The starting design is a 72-residue minibinder with a helix followed by three strands, and it has no well-defined seat on its target, a bacterial glyoxalase-like domain-containing protein. Nothing here rests on binding measurements: every structure and outcome is a prediction.

Target sequence: MKLHGAILFVKDLDRMASFYGETLGLPALPASCTTSWPSFEAGFGLHAIPPHIADEIEITNPPRIREETPIKLIFTVTDLAGEVSRLQAAGVQLELKPWGAADGIDPEGNVFQLVGV

Starting design: MDLSNLTEDQAFELLRIAIRAARARREQGKPAFVSMLGFMPEPGSRRVTSILDYIDENDRRVTLVLDFDLDS

Modelled complex:
Amino acid sequence: MKLHGAILFVKDLDRMASFYGETLGLPALPASCTTSWPSFEAGFGLHAIPPHIADEIEITNPPRIREETPIKLIFTVTDLAGEVSRLQAAGVQLELKPWGAADGIDPEGNVFQLVGV
Amino acid sequence: MDLSNLTEDQAFELLRIAIRAARARREQGKPAFVSMLGFMPEPGSRRVTSILDYIDENDRRVTLVLDFDLDS
């Protein structure tokens, strides 16, 4: 058995795809007519929550941090300090930690981490 | 309910329950969260294993492992 990928279920698919693809700069996989969700390298994807359920989700601005999440996605960057500076200047909620990682919050309040190579 | 063999509709109805529990908790000034992340272990598969995690109306942490097919 091999882990093929992970899917994050999201309320606003376009906003979240723009965040991961454009703001974070994750390499996008080519679109196809057989996929209904944006996909990125290393098997990361986004899938919309059905509208009648998503409409019951309130997303604040800025997004509320989700406390005590059991899962955190971790992305590797070549220049951690440089990427943290770039992303903070772009308005991303991101904090460099003393031990050489950075914790951030996506537009829907999910926590992610950046680590250096 | 068999959590290892759900339709997509059934899986998202469980998510709706979690969303409503989280909203009710926030209205009471209590900590609340909902988390749902899917894992696809096979190439080309629509089969998803998801972890749905939230705090219910009785202050109990609920963590469910859901297996369902996307678009089922």

Each step makes one or more mutations in the running best, initially the starting design, and is judged against it. Mutations always refer to the binder.

## Step 1: R23D/G38L/P41E

R23D/G38L/P41E is predicted to be harmful. It reverses a charge on the helix, adds bulk to the first strand and swaps a rigid loop proline for glutamate. The binder has no reliable placement before or after, so contacts cannot explain the loss.

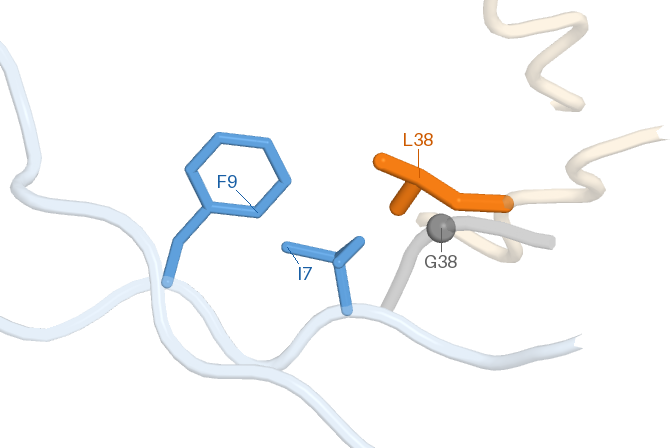
G38L with target Ile7 and Phe9, in the close-up colours of gray for the old side chain, orange for the new and blue for the target. Only one of the repeated predictions is pictured each time, with dashes for its possible hydrogen bonds; the text counts only contacts that most of the models share.

## Step 2: R16K/P43I/D53Q

The R16K/P43I/D53Q variant is expected to be a weaker binder. Helix position 16 stays positive, the loop loses a proline and the second strand loses a negative charge. The binder remains unsettled, and no single mutation can be blamed.

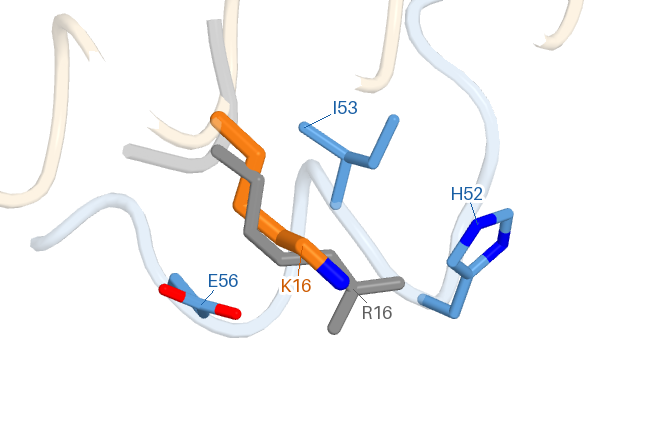
R16K with target His52, Ile53 and Glu56.

## Step 3: F12E/G38V/R46M

Together, F12E/G38V/R46M are predicted to be harmful. An aromatic ring on the helix becomes an acid, a strand glycine gains a branched side chain and a loop arginine turns hydrophobic. There is still no dependable interface from which to read a cause.

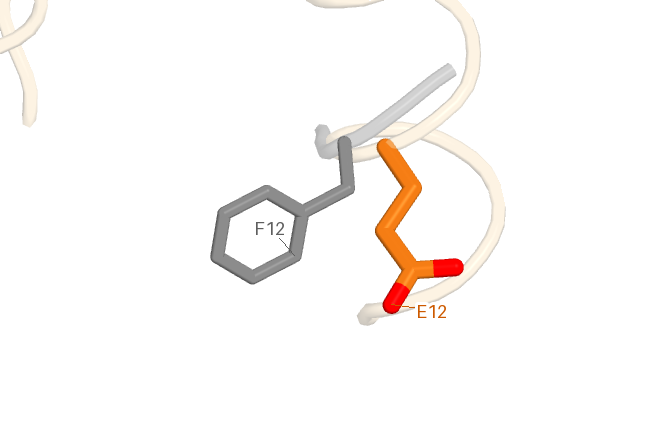
F12E, with the old binder laid onto the new pose and no target residue close enough to draw.

## Step 4: L37Y/E42L/R46E

L37Y/E42L/R46E is predicted to be harmless, but brings no gain. Putting tyrosine on the first strand and rearranging the following loop's charges leaves the binder's position uncertain, and the mutations are dropped.

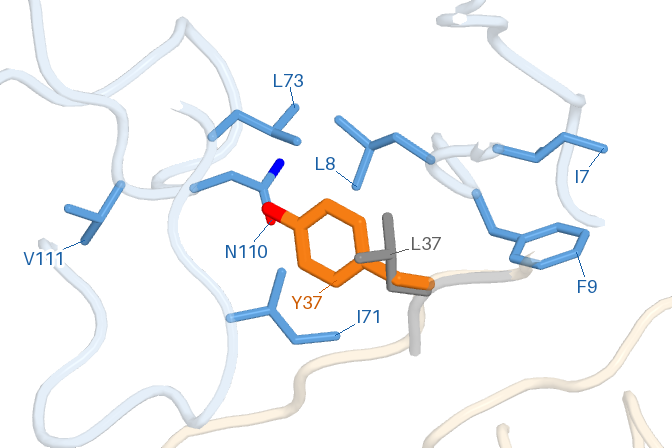
L37Y with target Ile7, Leu8, Phe9, Ile71, Leu73, Asn110 and Val111.

## Step 5: I17E/P43E/S50A

With I17E/P43E/S50A, expected binding stays about the same. The helix and loop each gain an acid, while the second strand loses a hydroxyl. No clear binding arrangement emerges.

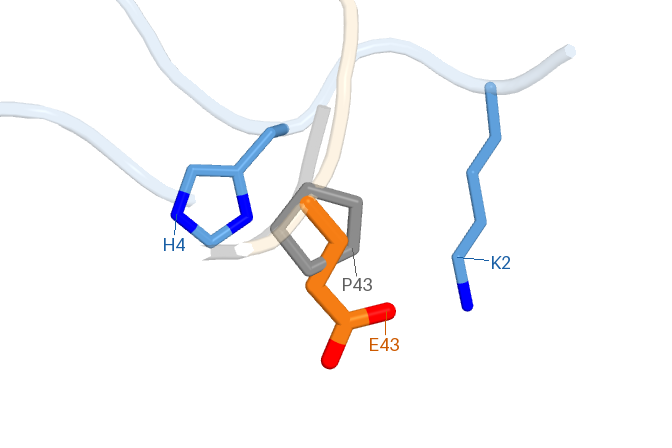
P43E with target Lys2 and His4.

## Step 6: E27A

E27A is predicted to be harmless, without being helpful. The new alanine on the helix makes no lasting contact with the target, which fits the lack of effect. The starting design remains the running best.

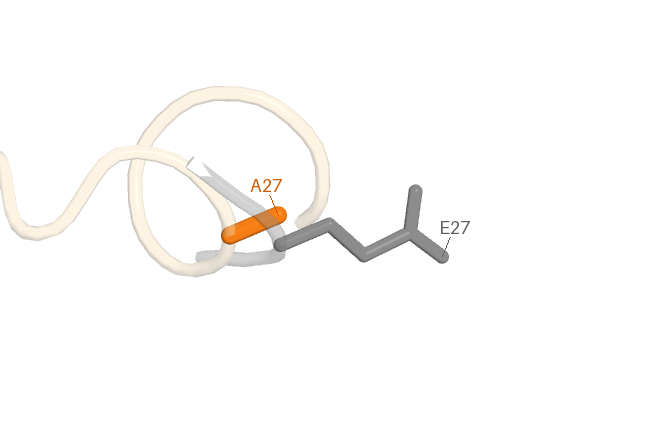
E27A, with no target residue near enough to draw.

## Step 7: R23K/R26F/S35N

A weaker binder is expected from R23K/R26F/S35N. Two helix arginines become lysine and phenylalanine, and a small serine on the first strand grows into asparagine. Neither version docks convincingly, leaving the cause open.

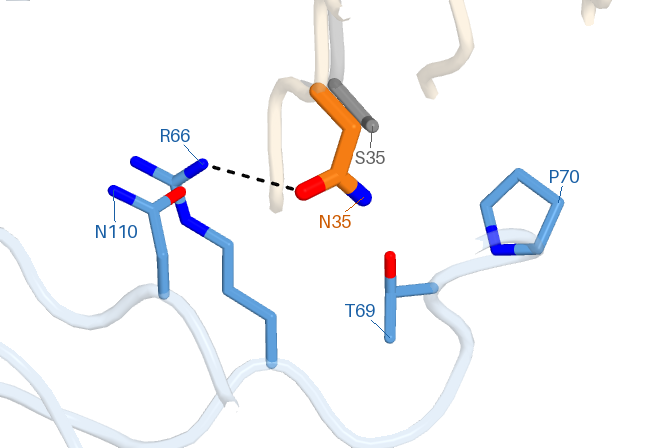
S35N with target Arg66, Thr69, Pro70 and Asn110.

## Step 8: I19L/R20Y

The pair I19L/R20Y is predicted to be harmful. It reshapes one hydrophobic helix residue and replaces its positive neighbour with an aromatic ring. Without a settled complex, the loss cannot be traced to a contact.

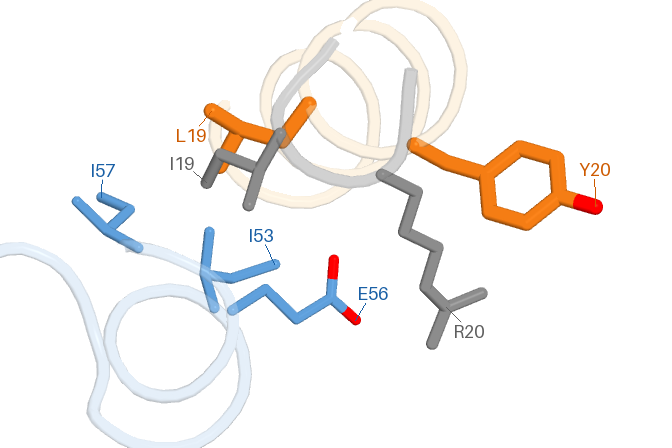
I19L and R20Y with target Ile53, Glu56 and Ile57.

## Step 9: L37I/P43V

L37I/P43V is predicted to be harmless. Where the old residues had no definable partners, the binder's strand residue Ile37 now rests against target Ile71, and its loop residue Val43 against target His4. These contacts bring no overall advantage, so neither mutation is kept.

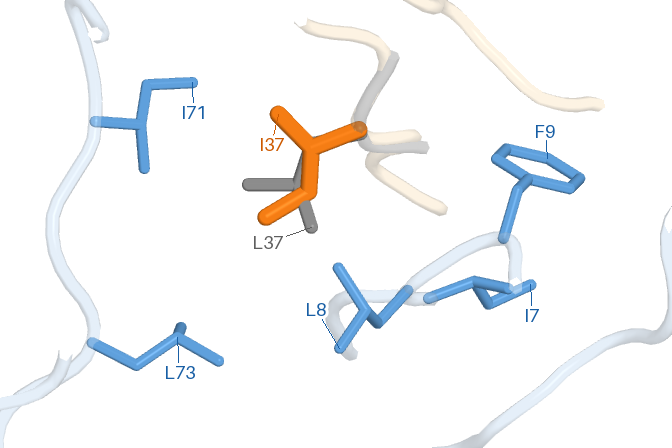
L37I with target Ile7, Leu8, Phe9, Ile71 and Leu73.

## Step 10: M40F/P43Q

Predicted binding is essentially unchanged by M40F/P43Q. In the loop after the first strand, a flexible methionine becomes aromatic and a proline becomes polar. Because the binder is still adrift, this says little about what a formed interface would tolerate.

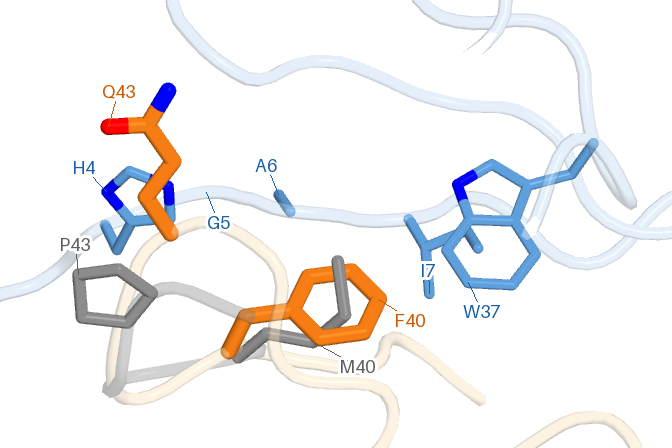
M40F and P43Q with target His4, Gly5, Ala6, Ile7 and Trp37.

## Step 11: M36L

M36L is expected to make neither a stronger nor a weaker binder. Exchanging one medium-sized hydrophobic side chain for another on the first strand leaves the placement unresolved.

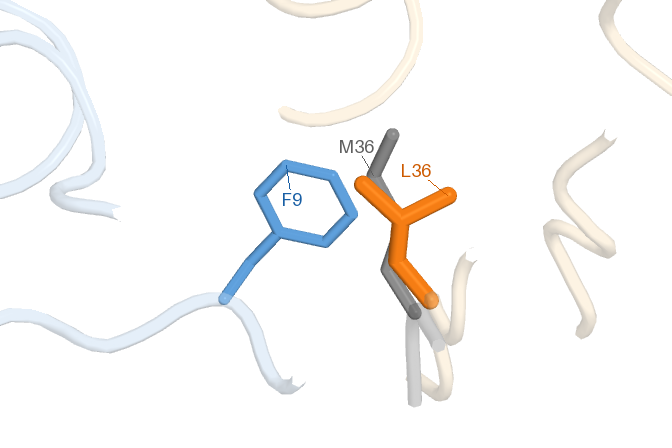
M36L with target Phe9.

## Step 12: R23K

On its own, R23K is predicted to be harmless. Lysine preserves the charge on the helix and finds no consistent target partner. This suggests that the loss in step 7 involves R26F, S35N or the combination. The starting design is still the running best.

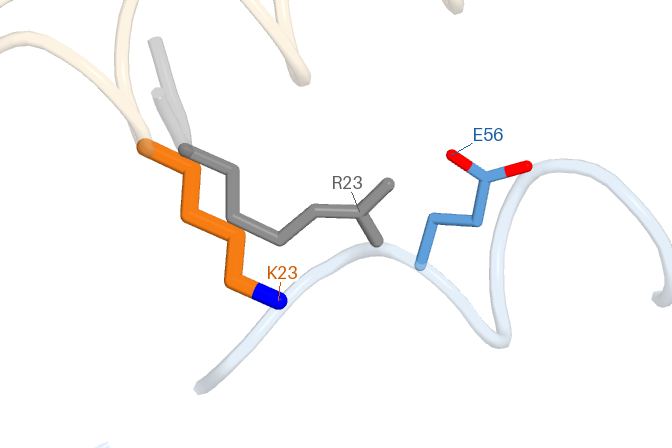
R23K with target Glu56.

## Step 13: F33L/L37M/D53A

The F33L/L37M/D53A variant is expected to be a stronger binder and becomes the running best. It takes up a defined position, which the starting design lacks. On the binder's first strand, Met37 nestles against target Leu8, Ile71 and Leu73, while Ala53 on the second strand meets target Pro70. The binder's loop residue Leu33 only grazes target Glu67, Glu68 and Thr69.

Flexible methionine may follow this hydrophobic patch better than leucine, isoleucine or tyrosine, and alanine plausibly suits a proline ring better than a charged aspartate does. The three mutations arrive together, however, so none can claim the gain alone.

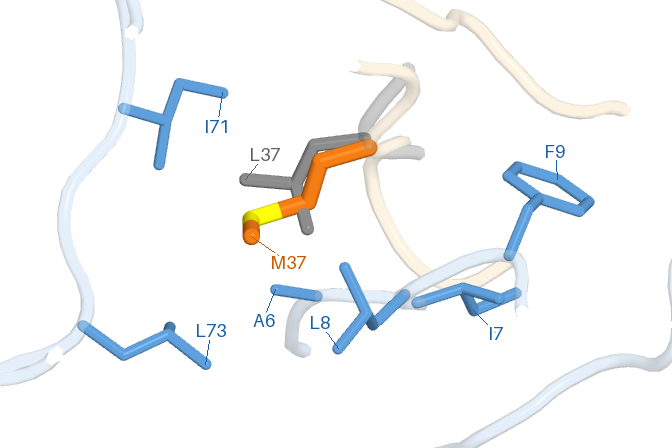
L37M with target Ala6, Ile7, Leu8, Phe9, Ile71 and Leu73.

## Step 14: I51F/D71N

I51F/D71N is predicted to be helpful, and both mutations carry forward. On the second strand, the binder's Ile51 touches target Pro70 and Ile71, whereas its replacement, Phe51, leans on Ile71 alone. Binder position 71, in the tail, has no persistent contact as either aspartate or asparagine.

Other contacts shift too. Binder Arg16 gains a hydrogen bond to target His52, binder Leu33 meets target Arg66, and binder Phe39 meets target Ala6. Meanwhile, binder Met40 loses its packing against target Gly5, Ala6 and Phe44. The larger ring may adjust how the whole binder sits, though its effect is not separated from the loss of the tail's aspartate.

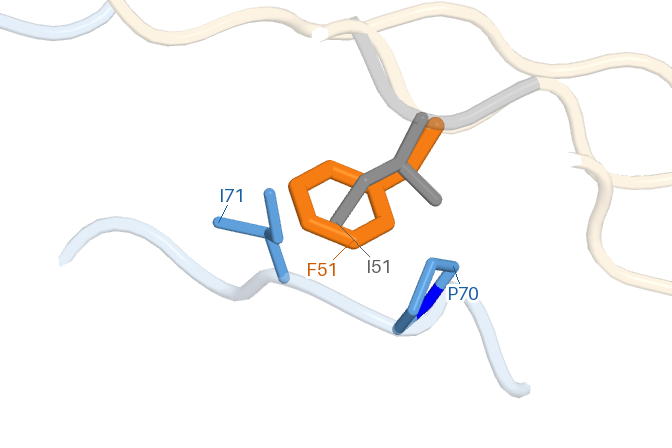
I51F with target Pro70 and Ile71.

## Step 15: R61Y

R61Y is expected to give a weaker binder and is not kept. Both arginine and tyrosine at this third-strand position lie against target Glu68, and binder Leu15 even gains a contact with target Ile53. The likely difference is charge: arginine complements the glutamate, while a neutral tyrosine can cover it without the same attraction.

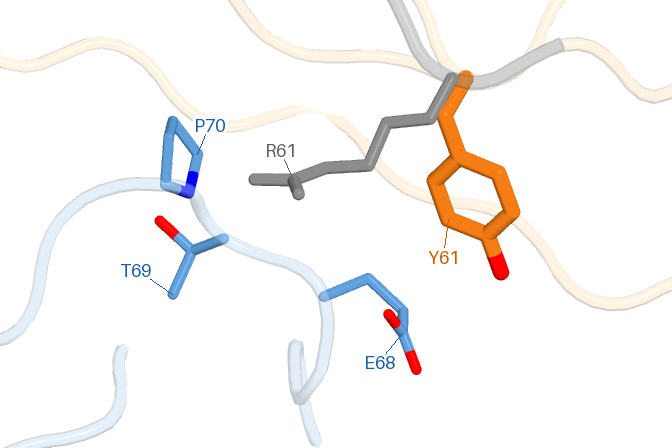
R61Y with target Glu68, Thr69 and Pro70.

## Step 16: E42P

With E42P, the design is expected to be a far stronger binder, and it becomes the running best. The binder's old loop residue, Glu42, only brushes target Lys2 and His4, whereas Pro42 sits against His4. Nearby, binder Met40 recovers its contacts with target Gly5, Ala6 and Phe44, while giving up a backbone hydrogen bond to target His4. Binder Phe39 loses contact with target Ala6 and Ile71.

Proline restricts the backbone, so it may hold the loop in a shape that seats Met40. Leucine at position 42 brings no gain in step 4, which fits a role for rigidity beyond charge removal, although that comparison involves other mutations and an unsettled binder.

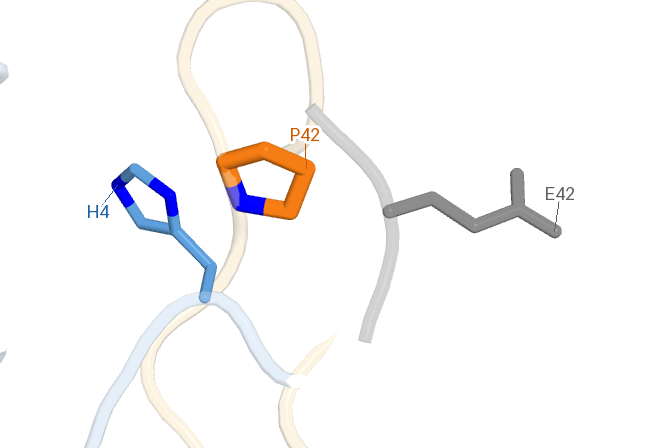
E42P with target His4, the old binder laid onto the new pose.

## Step 17: S35V

S35V is predicted to be very harmful and is discarded. On the first strand, binder Ser35 lightly touches target Thr69. Valine skims target Arg66, Thr69, Pro70 and Asn110 without fitting snugly against any. Binder Leu33 loses target Arg66, binder Met40 loses target Trp37, and binder Arg61 loses its hydrogen bond to the backbone of target Glu67. A new contact between binder Phe12 and target Ile49 does not compensate.

A branched, hydrophobic side chain probably fits poorly in this largely polar spot and nudges the binder out of place. The loss in step 7, which includes the larger asparagine here, is compatible with a size limit but does not establish one.

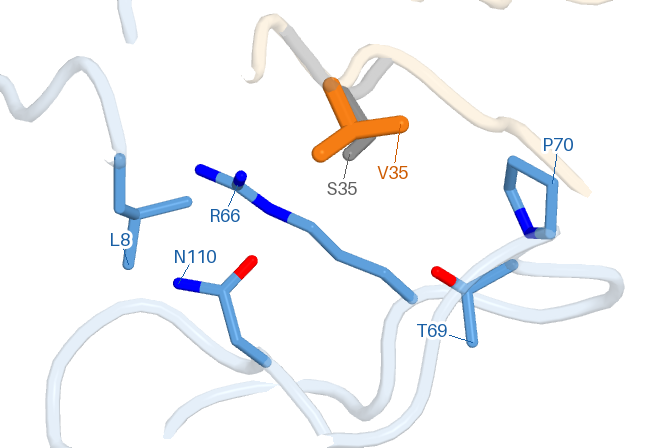
S35V with target Leu8, Arg66, Thr69, Pro70 and Asn110.

## Step 18: R16V/M40Y

A far weaker binder is expected from R16V/M40Y, so the running best stands. Beforehand, the binder's helix residue Arg16 lies against target Ile53 and forms a salt bridge with target Glu56. Its loop residue Met40 tucks among target His4, Gly5, Ala6, Trp37, Gly43 and Phe44, with a backbone hydrogen bond to Gly5. Afterwards, the binder has no reliable placement at all.

Valine cannot make the salt bridge, and tyrosine may be too bulky and rigid for the methionine's niche. Either or both could be responsible. Phenylalanine at position 40 appears harmless in step 10, but that binder has no settled interface to lose.

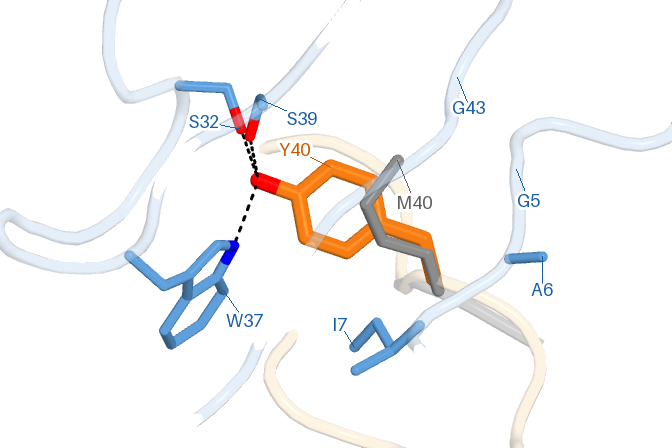
M40Y with target Gly5, Ala6, Ile7, Ser32, Trp37, Ser39 and Gly43.

## What this target wants

The best design overall comes from step 16. It carries F33L/L37M/E42P/I51F/D53A/D71N, has a confidently modelled interface and is expected to be a far stronger binder than the starting design.

Final design: MDLSNLTEDQAFELLRIAIRAARARREQGKPALVSMMGFMPPPGSRRVTSFLAYIDENDRRVTLVLDFDLNS

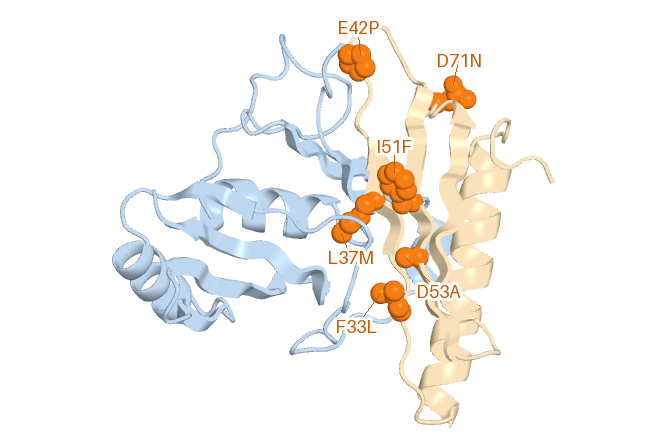
The final complex, with the target pale blue, the binder pale orange and the side chains that differ from the start as orange spheres.

The predictions favor a binder that pairs a strand with the target's own. Binder Met36, Gly38 and Met40 form backbone hydrogen bonds with target Phe9, Ile7 and Gly5, respectively. Flexible hydrophobic side chains accompany this pairing, with binder Met37 against target Leu8 and Ile71, and binder Met40 against target Trp37 and Phe44. A proline at binder position 42, beside target His4, is the one clearly isolated gain.

Around that strand, the favored design matches nonpolar surfaces. Binder Phe51 and Ala53 cover target Pro70, with Phe51 also reaching Ile71, while the binder's helix lays Phe12, Leu15 and Ile19 along target Ile53, Ile49 and Ile57. It also answers acids with positive charge: binder Arg16 and Arg20 form salt bridges with target Glu56, and binder Arg61 with target Glu68. Many of these roles are read from the model rather than from single mutations.

The predictions argue against replacing the binder's small, polar Ser35 with a branched hydrophobic residue, trading Arg61 for a neutral aromatic, or giving up Arg16 and Met40 together.